The target is an acylphosphatase from Chitinophagaceae.

Target sequence: MTTTHLLISGKVQGVFYRISAKKMADQLGVKGWIRNTPDGNVEALLQGDQDIINRFIAWCKKGPDGAQVSSVQVATKDNTALLTAASFEIVS

Starting nanobody (VHH), numbered sequentially along the chain: EVQLVESGGGLVQAGESLRLSCAASGSTSGIQVWGWYRQPPGKQREGVAAIYISGGIQYAESVKGRFAISKANAKNTVYLQMNSLRPEDTAVYYCKVLTTSGSYWGQGTQVTVSS

The two are predicted to dock like this:
């Protein structure tokens, strides 16, 4: 179990990014959350096996049709669980 | 490299409050997550609260409604306001940050709550 934090920049709000990400996370078995940020970006916390997290990140770099992802900043993975999630949720 | 210095720990009575501070220095521009952890006597370290670069906040259930995490960006400092303290909150409290290049811990500050 690893935890990975993402900051996703670009044209990523108002393009169904979070809903599409939840569908992908549910298909892959990724837990955590995703939210829009006040400055126009998307933020996510990912929990799961490293292989599944890597596949989700690869999807995040493209996003859904209509998104224009300019960067995905990936924080160093953390094996010390801060707080655990039961599912993948859209938080706002 | 990021250096973290916690402060504000001490001995208090149950029901009182403490405010912990964590000052970050060094290469702080890459920090994405600020977290507080604690290690109670004889137990494993556990997560307490997190604040994310976008302002999102999470708490452990045991501290919800009593503890508040906040961040002063201009000072590169994260705070943990601990209200209505209980003896089970007794622990060494640690600050941790996650960055794009590594994760970093502070040295810890002791909080002791007597009944």
């Amino acid at each position: 179990m690893t935890t990975t934090h993402l900051l996703i920049s670009g044209k990523v709000q108002g393009v169904f990014y979070r809903i599409s990400a939840k569908k992908m996370a549910d298909q892959l078995g990724v837990k955590g959350w995703i939210r829009n940020t006040p400055d126009g970006n998307v933020e996510a916390l990912l929990q799961g096996d490293q292989d599944i997290i890597n596949r989700f990140i690869a999807w995040c770099k493209k996003g859904p049709d209509g998104a224009q992802v300019s960067s995905v900043q990936v924080a160093t993975k953390d094996n010390t669980a801060l707080l655990t999630a039961a599912s993948f949720e859209i938080v706002s | 490299e990021v250096q973290l210095v916690e402060s504000g720990g001490g001995l208090v009575q149950a029901g009182e409050s403490l405010r912990l501070s964590c000052a970050a220095s060094g290469s702080t521009s890459g920090i994405q997550v600020w977290g507080w952890y604690r290690q109670p006597p004889g137990k494993q370290r556990e997560g307490v609260a997190a604040i994310y670069i976008s302002g999102g906040i999470q708490y452990a259930e045991s501290v919800k409604g009593r503890f508040a995490i906040s961040k002063a960006n201009a000072k590169n400092t994260v705070y943990l306001q601990m209200n209505s303290l209980r003896p089970e909150d007794t622990a060494v409290y640690y600050c941790k940050v996650l960055t794009t290049s590594g994760s970093y811990w502070g040295q810890g500050t002791q909080v002791t709550v007597s009944s």

All structures and binding outcomes described here are computed predictions, with no experimental support.

Against the target, the G30N/G56Y mutant is predicted to perform far better than the starting nanobody. In binder CDR2, Gly56 only grazes target Arg35, whereas Tyr56 lies against target Trp33, Arg35 and Val91. An aromatic ring plausibly suits this patch of indole, guanidinium and aliphatic groups. Binder position 30, in CDR1, has no lasting contact before or after. Elsewhere, binder Gln32 loses its hydrogen bond to the target His5 backbone, and binder Tyr52 its packing against target Glu43. This comparison cannot separate the two changes, and both enter the parent sequence, the best design so far.

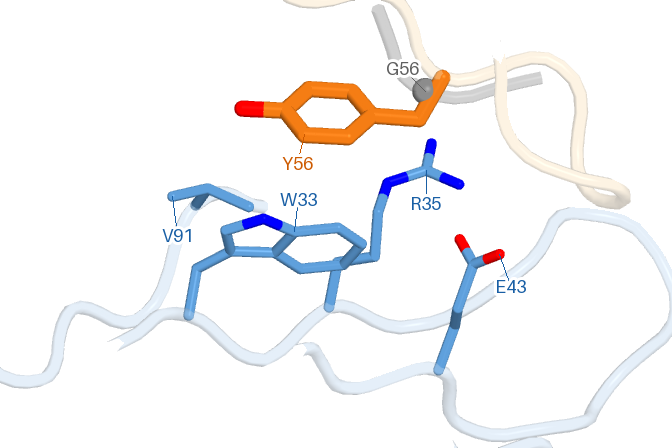
G56Y beside target Trp33, Arg35, Glu43 and Val91, with the old side chain gray, the new one orange and target residues blue. Only one of the repeated predictions is pictured each time, with dashes for its possible hydrogen bonds; the text follows the consensus of the predictions, so the two can differ.

For Y56H, predicted binding is sharply down from the parent sequence. Binder His56 still meets target Trp33 and Arg35 but lacks the tyrosine's contact with Val91. The smaller, more polar imidazole probably covers this patch less effectively. Tyr56 is retained.

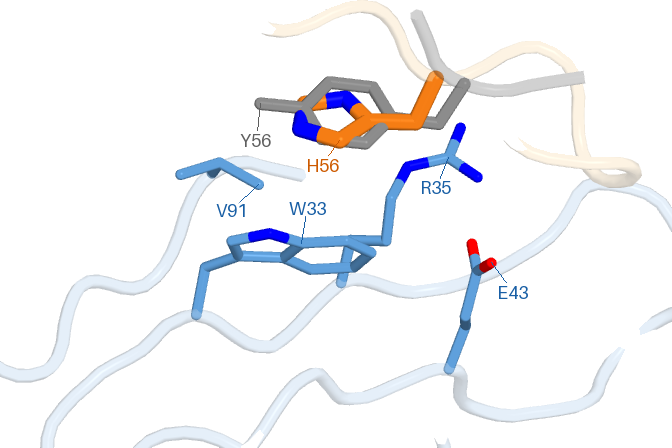
Y56H beside target Trp33, Arg35, Glu43 and Val91.

The I53Q/Y56D mutant is predicted to reduce binding greatly. In the parent sequence, Ile53 of CDR2 brushes target His5 and Glu43, while Tyr56 covers the patch around target Trp33. The mutant cannot be placed reliably, so its contacts are unknown. Both changes trade nonpolar surface for polar groups, which may cost more than aspartate could gain near target Arg35. Neither is kept.

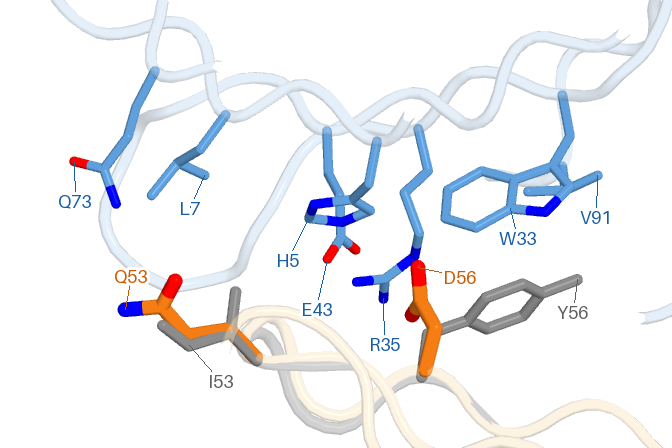
I53Q/Y56D overlaid on the parent pose, with target His5, Trp33, Arg35, Glu43 and Val91.

Carrying I57T/Y59R, the modelled complex appears more stable than that of the parent sequence. In binder CDR2, neither isoleucine nor threonine at position 57 engages the target steadily, and Arg59 only skims target Leu83, as Tyr59 does. The contacts do not explain the gain or assign it to either change. Both join the parent sequence.

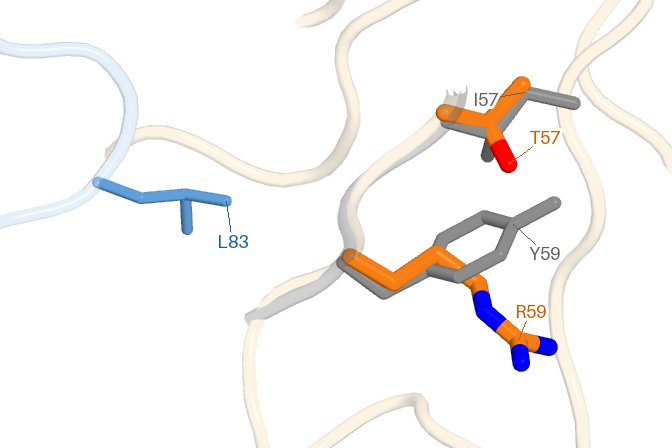
I57T/Y59R with target Leu83.

Predicted binding with Y52L/Y56F worsens markedly. The parent's Tyr52, in CDR2, rests against target His5, Trp33 and Leu45, and its Tyr56 shares target Trp33. The changes remove the aromatic ring at position 52 and the hydroxyl at 56, and no dependable pose results. Either loss could matter, so phenylalanine cannot be judged on its own. The parent sequence stands.

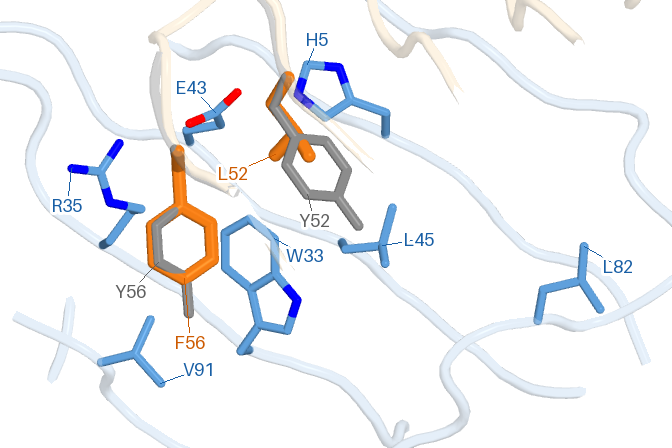
Y52L/Y56F with target His5, Trp33, Arg35, Leu45 and Val91.

Modelling indicates that T99R/T100I weakens the interface. Thr99, in binder CDR3, forms a main-chain hydrogen bond with the backbone of target Thr76, whereas Arg99 merely brushes target Ala75. Binder Ile100 keeps the threonine's light contact with target Val74 and Ala75 but not Thr76. The larger side chains may disturb the loop shape that backbone pairing requires. Both changes are discarded.

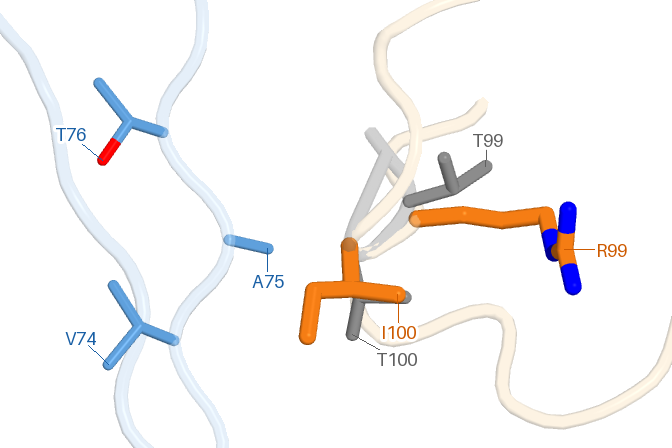
T99R/T100I beside target Val74, Ala75 and Thr76.

Against the target, Q32Y/K96V is expected to perform far worse than the parent sequence. Tyr32 in binder CDR1 still packs against target His5 and Ala75 but lacks the glutamine's hydrogen bonds to His5. In CDR3, Val96 has no stable contact to replace the salt bridge from Lys96 to target Asp78. Binder framework residues Tyr37 and Trp105 also leave target Thr80, although Tyr37 gains a hydrogen bond to the target Leu82 backbone. The lost polar pairings are a likely cost, of uncertain division between the changes, and neither change is adopted.

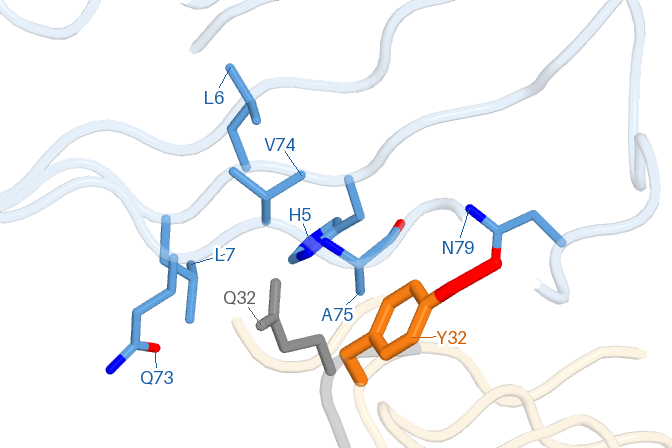
Q32Y near target His5, Leu7, Gln73 and Ala75.

For L98P/S101N, computed binding is steeply down. In binder CDR3, Pro98 keeps the leucine's contact with target Asp78 and adds Thr76, while position 101 remains unengaged. Binder Thr99 gains a backbone hydrogen bond with target Lys77. However, binder Gln32 loses packing and a hydrogen bond at target His5, and binder Ser54 comes away from target Thr37. Proline's constrained backbone may reseat CDR3 at the other loops' expense, though its effect is not isolated. The mutant is set aside.

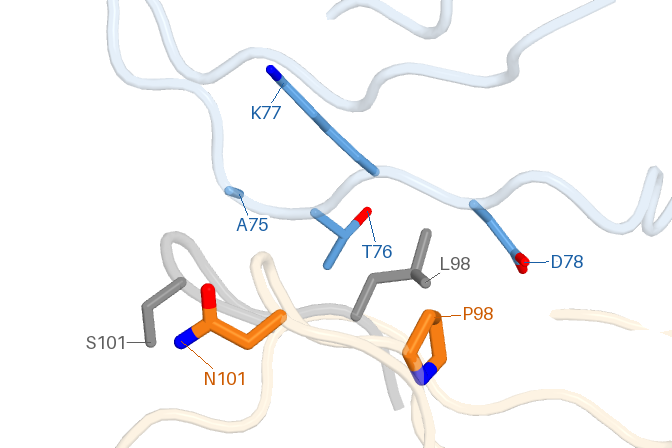
L98P/S101N with target Ala75, Thr76, Lys77 and Asp78.

The S103D mutant is predicted to leave binding essentially unchanged. Ser103 of binder CDR3 has only glancing contact with target Thr76, and Asp103 adds an equally faint one with target Lys77. No salt bridge appears despite the opposite charges, consistent with a peripheral position. The parent sequence keeps serine.

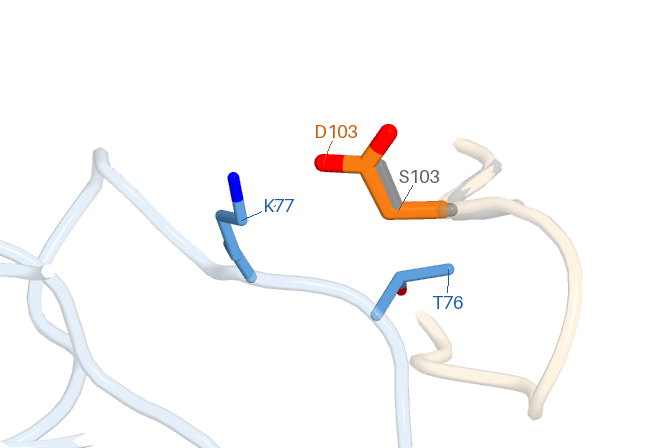
S103D beside target Thr76 and Lys77.

With S54N/Y56W, the computed complex appears much less stable than that of the parent sequence. Ser54 in binder CDR2 hydrogen-bonds to target Arg35 and Glu43 and sits against target Thr37, close to the patch covered by binder Tyr56. Both replacements are larger and may crowd this region, but the mutant has no trustworthy pose in which to check. Neither change is carried forward.

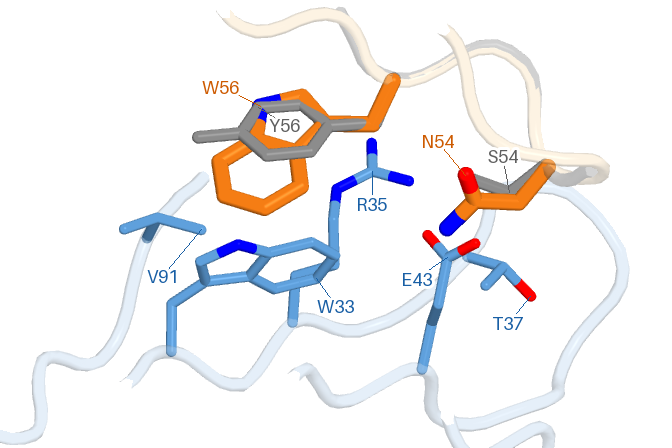
S54N/Y56W overlaid on the parent pose, with target Trp33, Arg35, Thr37, Glu43 and Val91.

Modelled binding with Y56K/T100R worsens greatly, and the mutant's placement is uncertain. Lysine removes the binder ring that lies on target Trp33, Arg35 and Val91, and could bring a like charge near Arg35. Binder Arg100 replaces a threonine only loosely touching target Val74 to Thr76. Lost packing and repulsion are plausible, but the changes cannot be weighed separately. Both are dropped.

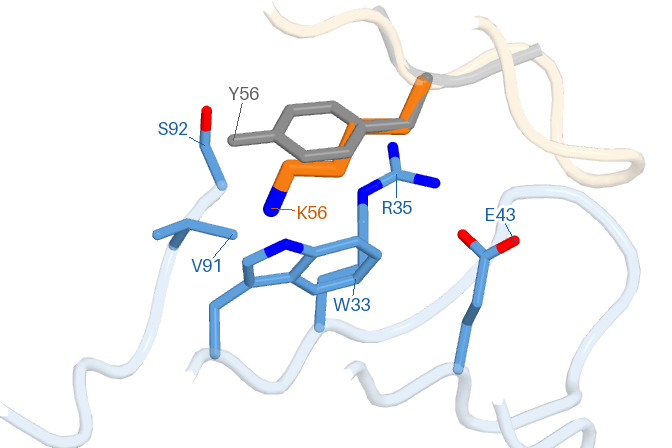
Y56K overlaid on the parent pose, with target Trp33, Arg35, Glu43 and Val91.

The model indicates that Y52W severely weakens the interface. Binder Tyr52 fits against target His5, Trp33 and Leu45, whereas the tryptophan mutant finds no reliable binding arrangement. Since this is a single change, aromatic character alone seems insufficient here. The indole may be too broad for the space, or the tyrosine hydroxyl may matter. Tyr52 stays.

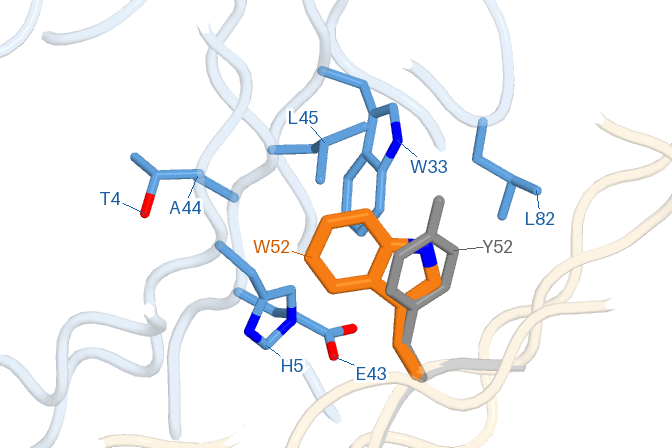
Y52W overlaid on the parent pose, with target His5, Trp33, Glu43 and Leu45.

Against the target, the Q32R mutant is predicted to perform better than the parent sequence. Binder Gln32 hydrogen-bonds to the side chain and backbone of target His5 and packs against His5 and Ala75. Arg32 keeps the His5 packing and bonds instead to target Gln73, a combination its longer side chain probably allows. Binder Tyr37 and Ile53 gain packing on target Ala81 and Leu7, respectively, while binder Tyr52 and Gln58 lose theirs on target His5 and Trp33. Q32R joins the parent sequence.

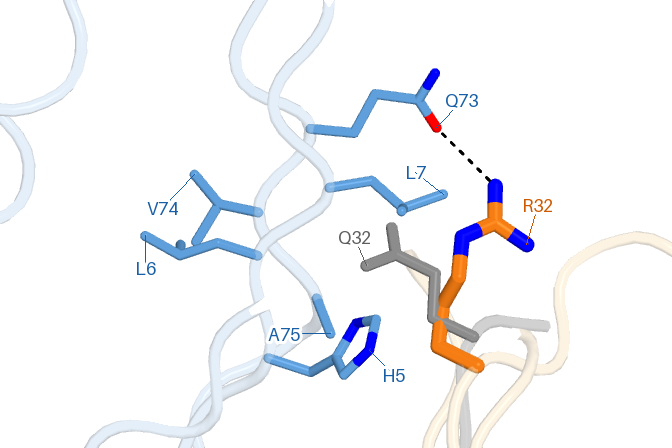
Q32R near target His5, Leu7, Gln73 and Ala75.

For V33L/T100S, predicted binding is down. Val33 in binder CDR1 rests on target His5, whereas Leu33 only grazes target Leu45 and Leu82. Binder Ser100 retains just Ala75 from the threonine's faint target contacts. Binder Arg32 shifts its hydrogen bond from target Gln73 to His5 and gains packing on Leu7 and Gln73, while binder Tyr37 and Leu98 part from target Ala81 and Thr76. This suggests a poorer overall fit, attributable to neither change alone, and neither is kept.

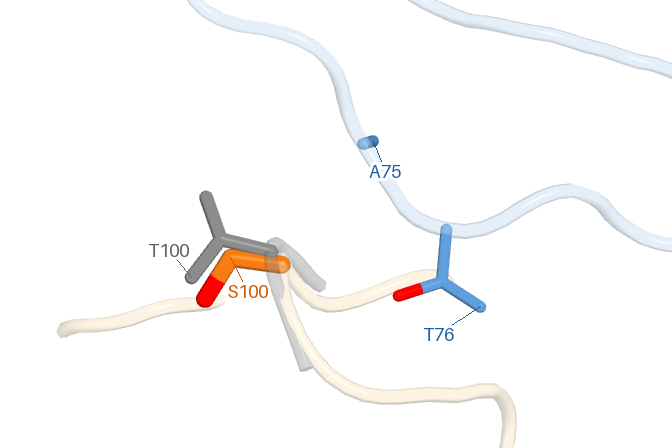
T100S beside target Ala75 and Thr76.

The Y52F/Y56H mutant is predicted to reduce binding. Binder Phe52 still meets target Trp33 and Leu45, and binder His56 meets target Trp33, Arg35 and, in this background, Val91. The partners match those of the tyrosines and so do not account for the decline, which may reflect ring size, polarity or the missing hydroxyls. Both tyrosines remain.

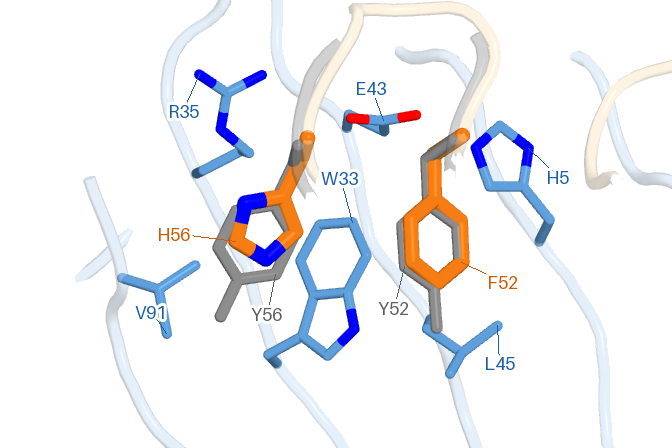
Y52F/Y56H with target Trp33, Arg35, Leu45 and Val91.

Carrying Y56G, the modelled complex appears far less stable than that of the parent sequence. Without a side chain, binder position 56 gives up its packing on target Trp33, Arg35 and Val91, leaving only a marginal touch on Arg35. This reversion isolates the tyrosine and supports the inference that it drives much of the G30N/G56Y gain. Tyr56 is kept.

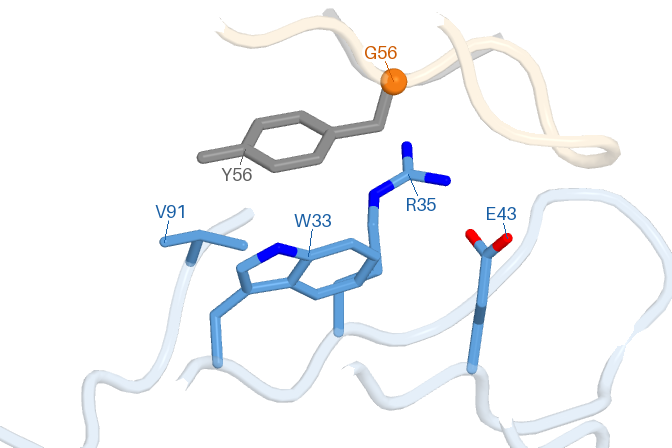
Y56G beside target Trp33, Arg35, Glu43 and Val91.

Computed binding with Y52W/S54N worsens substantially, and the nanobody shifts on the target. Binder Trp52 keeps target Trp33 and Leu45 and also reaches target Gly32, Gln47 and Ala85. Binder Asn54 lies on target Val91, without the serine's hydrogen bonds to Arg35 and Glu43. Binder Arg32 exchanges its bond to target Gln73 for a salt bridge with Glu43, close to the like-charged Arg35. Binder Val33 and Ala50 lose target His5 and Leu82. The added bulk seems to win new contacts only by displacing established ones, and the mutant is not adopted.

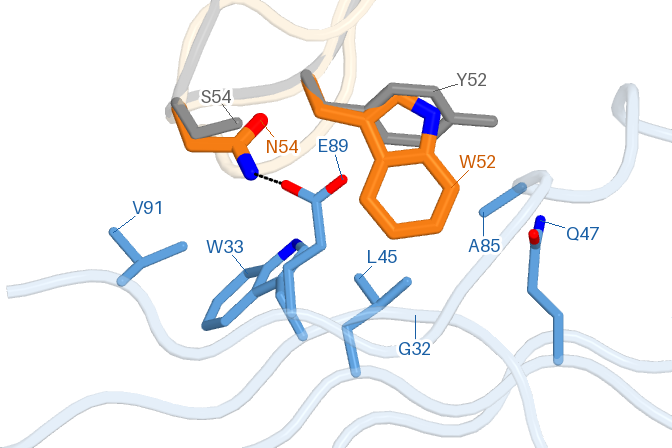
Y52W/S54N with the parent binder overlaid on the new pose, near target Trp33, Leu45, Gln47 and Val91.

Modelling suggests that Y52S/S103T weakens the interface. Binder Ser52 still touches target Trp33 and gains a hydrogen bond to Glu43, but lacks the tyrosine's packing on Leu45. Binder Thr103 settles against target Lys77, where serine only skims Thr76 and Asp78. Binder Arg32 adds contact with target Leu7, and the binder Ser54 backbone bonds to target Arg35. These additions may not repay the lost ring, although the changes are not separated. The parent sequence is unchanged.

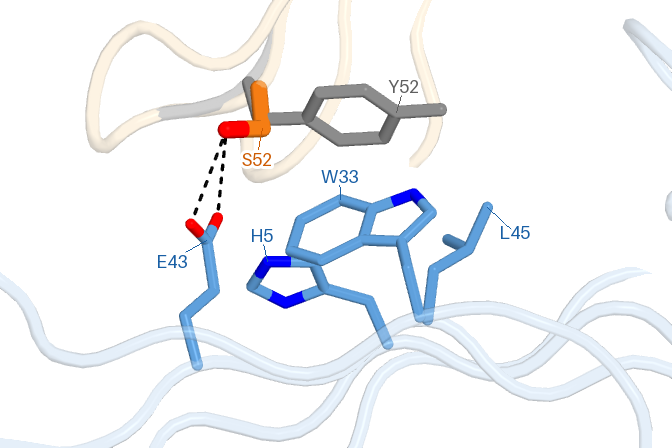
Y52S beside target His5, Trp33, Glu43 and Leu45.

The best design overall carries G30N/Q32R/G56Y/I57T/Y59R. It is predicted to bind far better than the starting nanobody, through a confidently modelled interface.

Final sequence: EVQLVESGGGLVQAGESLRLSCAASGSTSNIRVWGWYRQPPGKQREGVAAIYISGYTQRAESVKGRFAISKANAKNTVYLQMNSLRPEDTAVYYCKVLTTSGSYWGQGTQVTVSS

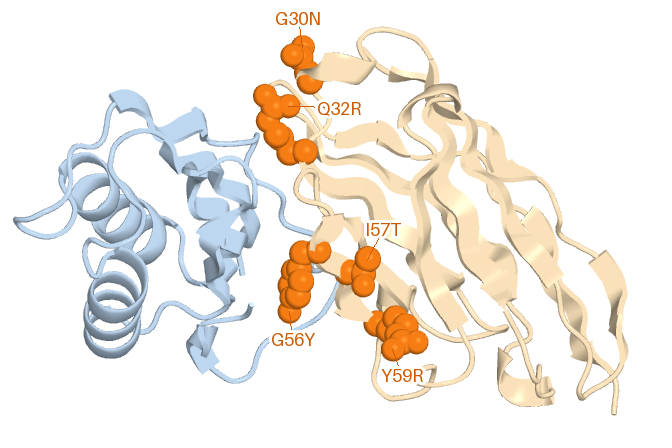
The final complex, with the target pale blue, the binder pale orange and side chains that differ from the start as orange spheres.

The predictions favor a binder with tyrosines at CDR2 positions 52 and 56, both against target Trp33. Binder Tyr52 also covers target Leu45, and Tyr56 covers target Arg35 and Val91. Between them, the small Ser54 hydrogen-bonds to target Arg35 and Glu43, while nearby Gln58 bonds to target Trp33. In CDR1, the favored arrangement has Val33 and a long hydrogen-bond donor, Arg32, on target His5, with the arginine reaching target Gln73.

The favored CDR3 keeps a positive Lys96 opposite target Asp78, a nonpolar Leu98 on target Ala75 and Thr76, and the Thr99 backbone paired with Thr76. Binder Tyr37, Ala50 and Trp105 cover the target loop from Thr80 to Leu82 but are not varied here. Binder Thr57 and Arg59 are favored as a pair, for reasons the contacts leave open.

The predictions argue most directly against tryptophan at binder position 52 and histidine or glycine at 56, and every other mutant replacing either tyrosine also fares worse. On the weaker evidence of paired changes, they discourage enlarging binder Val33 or Ser54, removing the Lys96 charge, and placing proline at 98 or bulky residues at 99 and 100.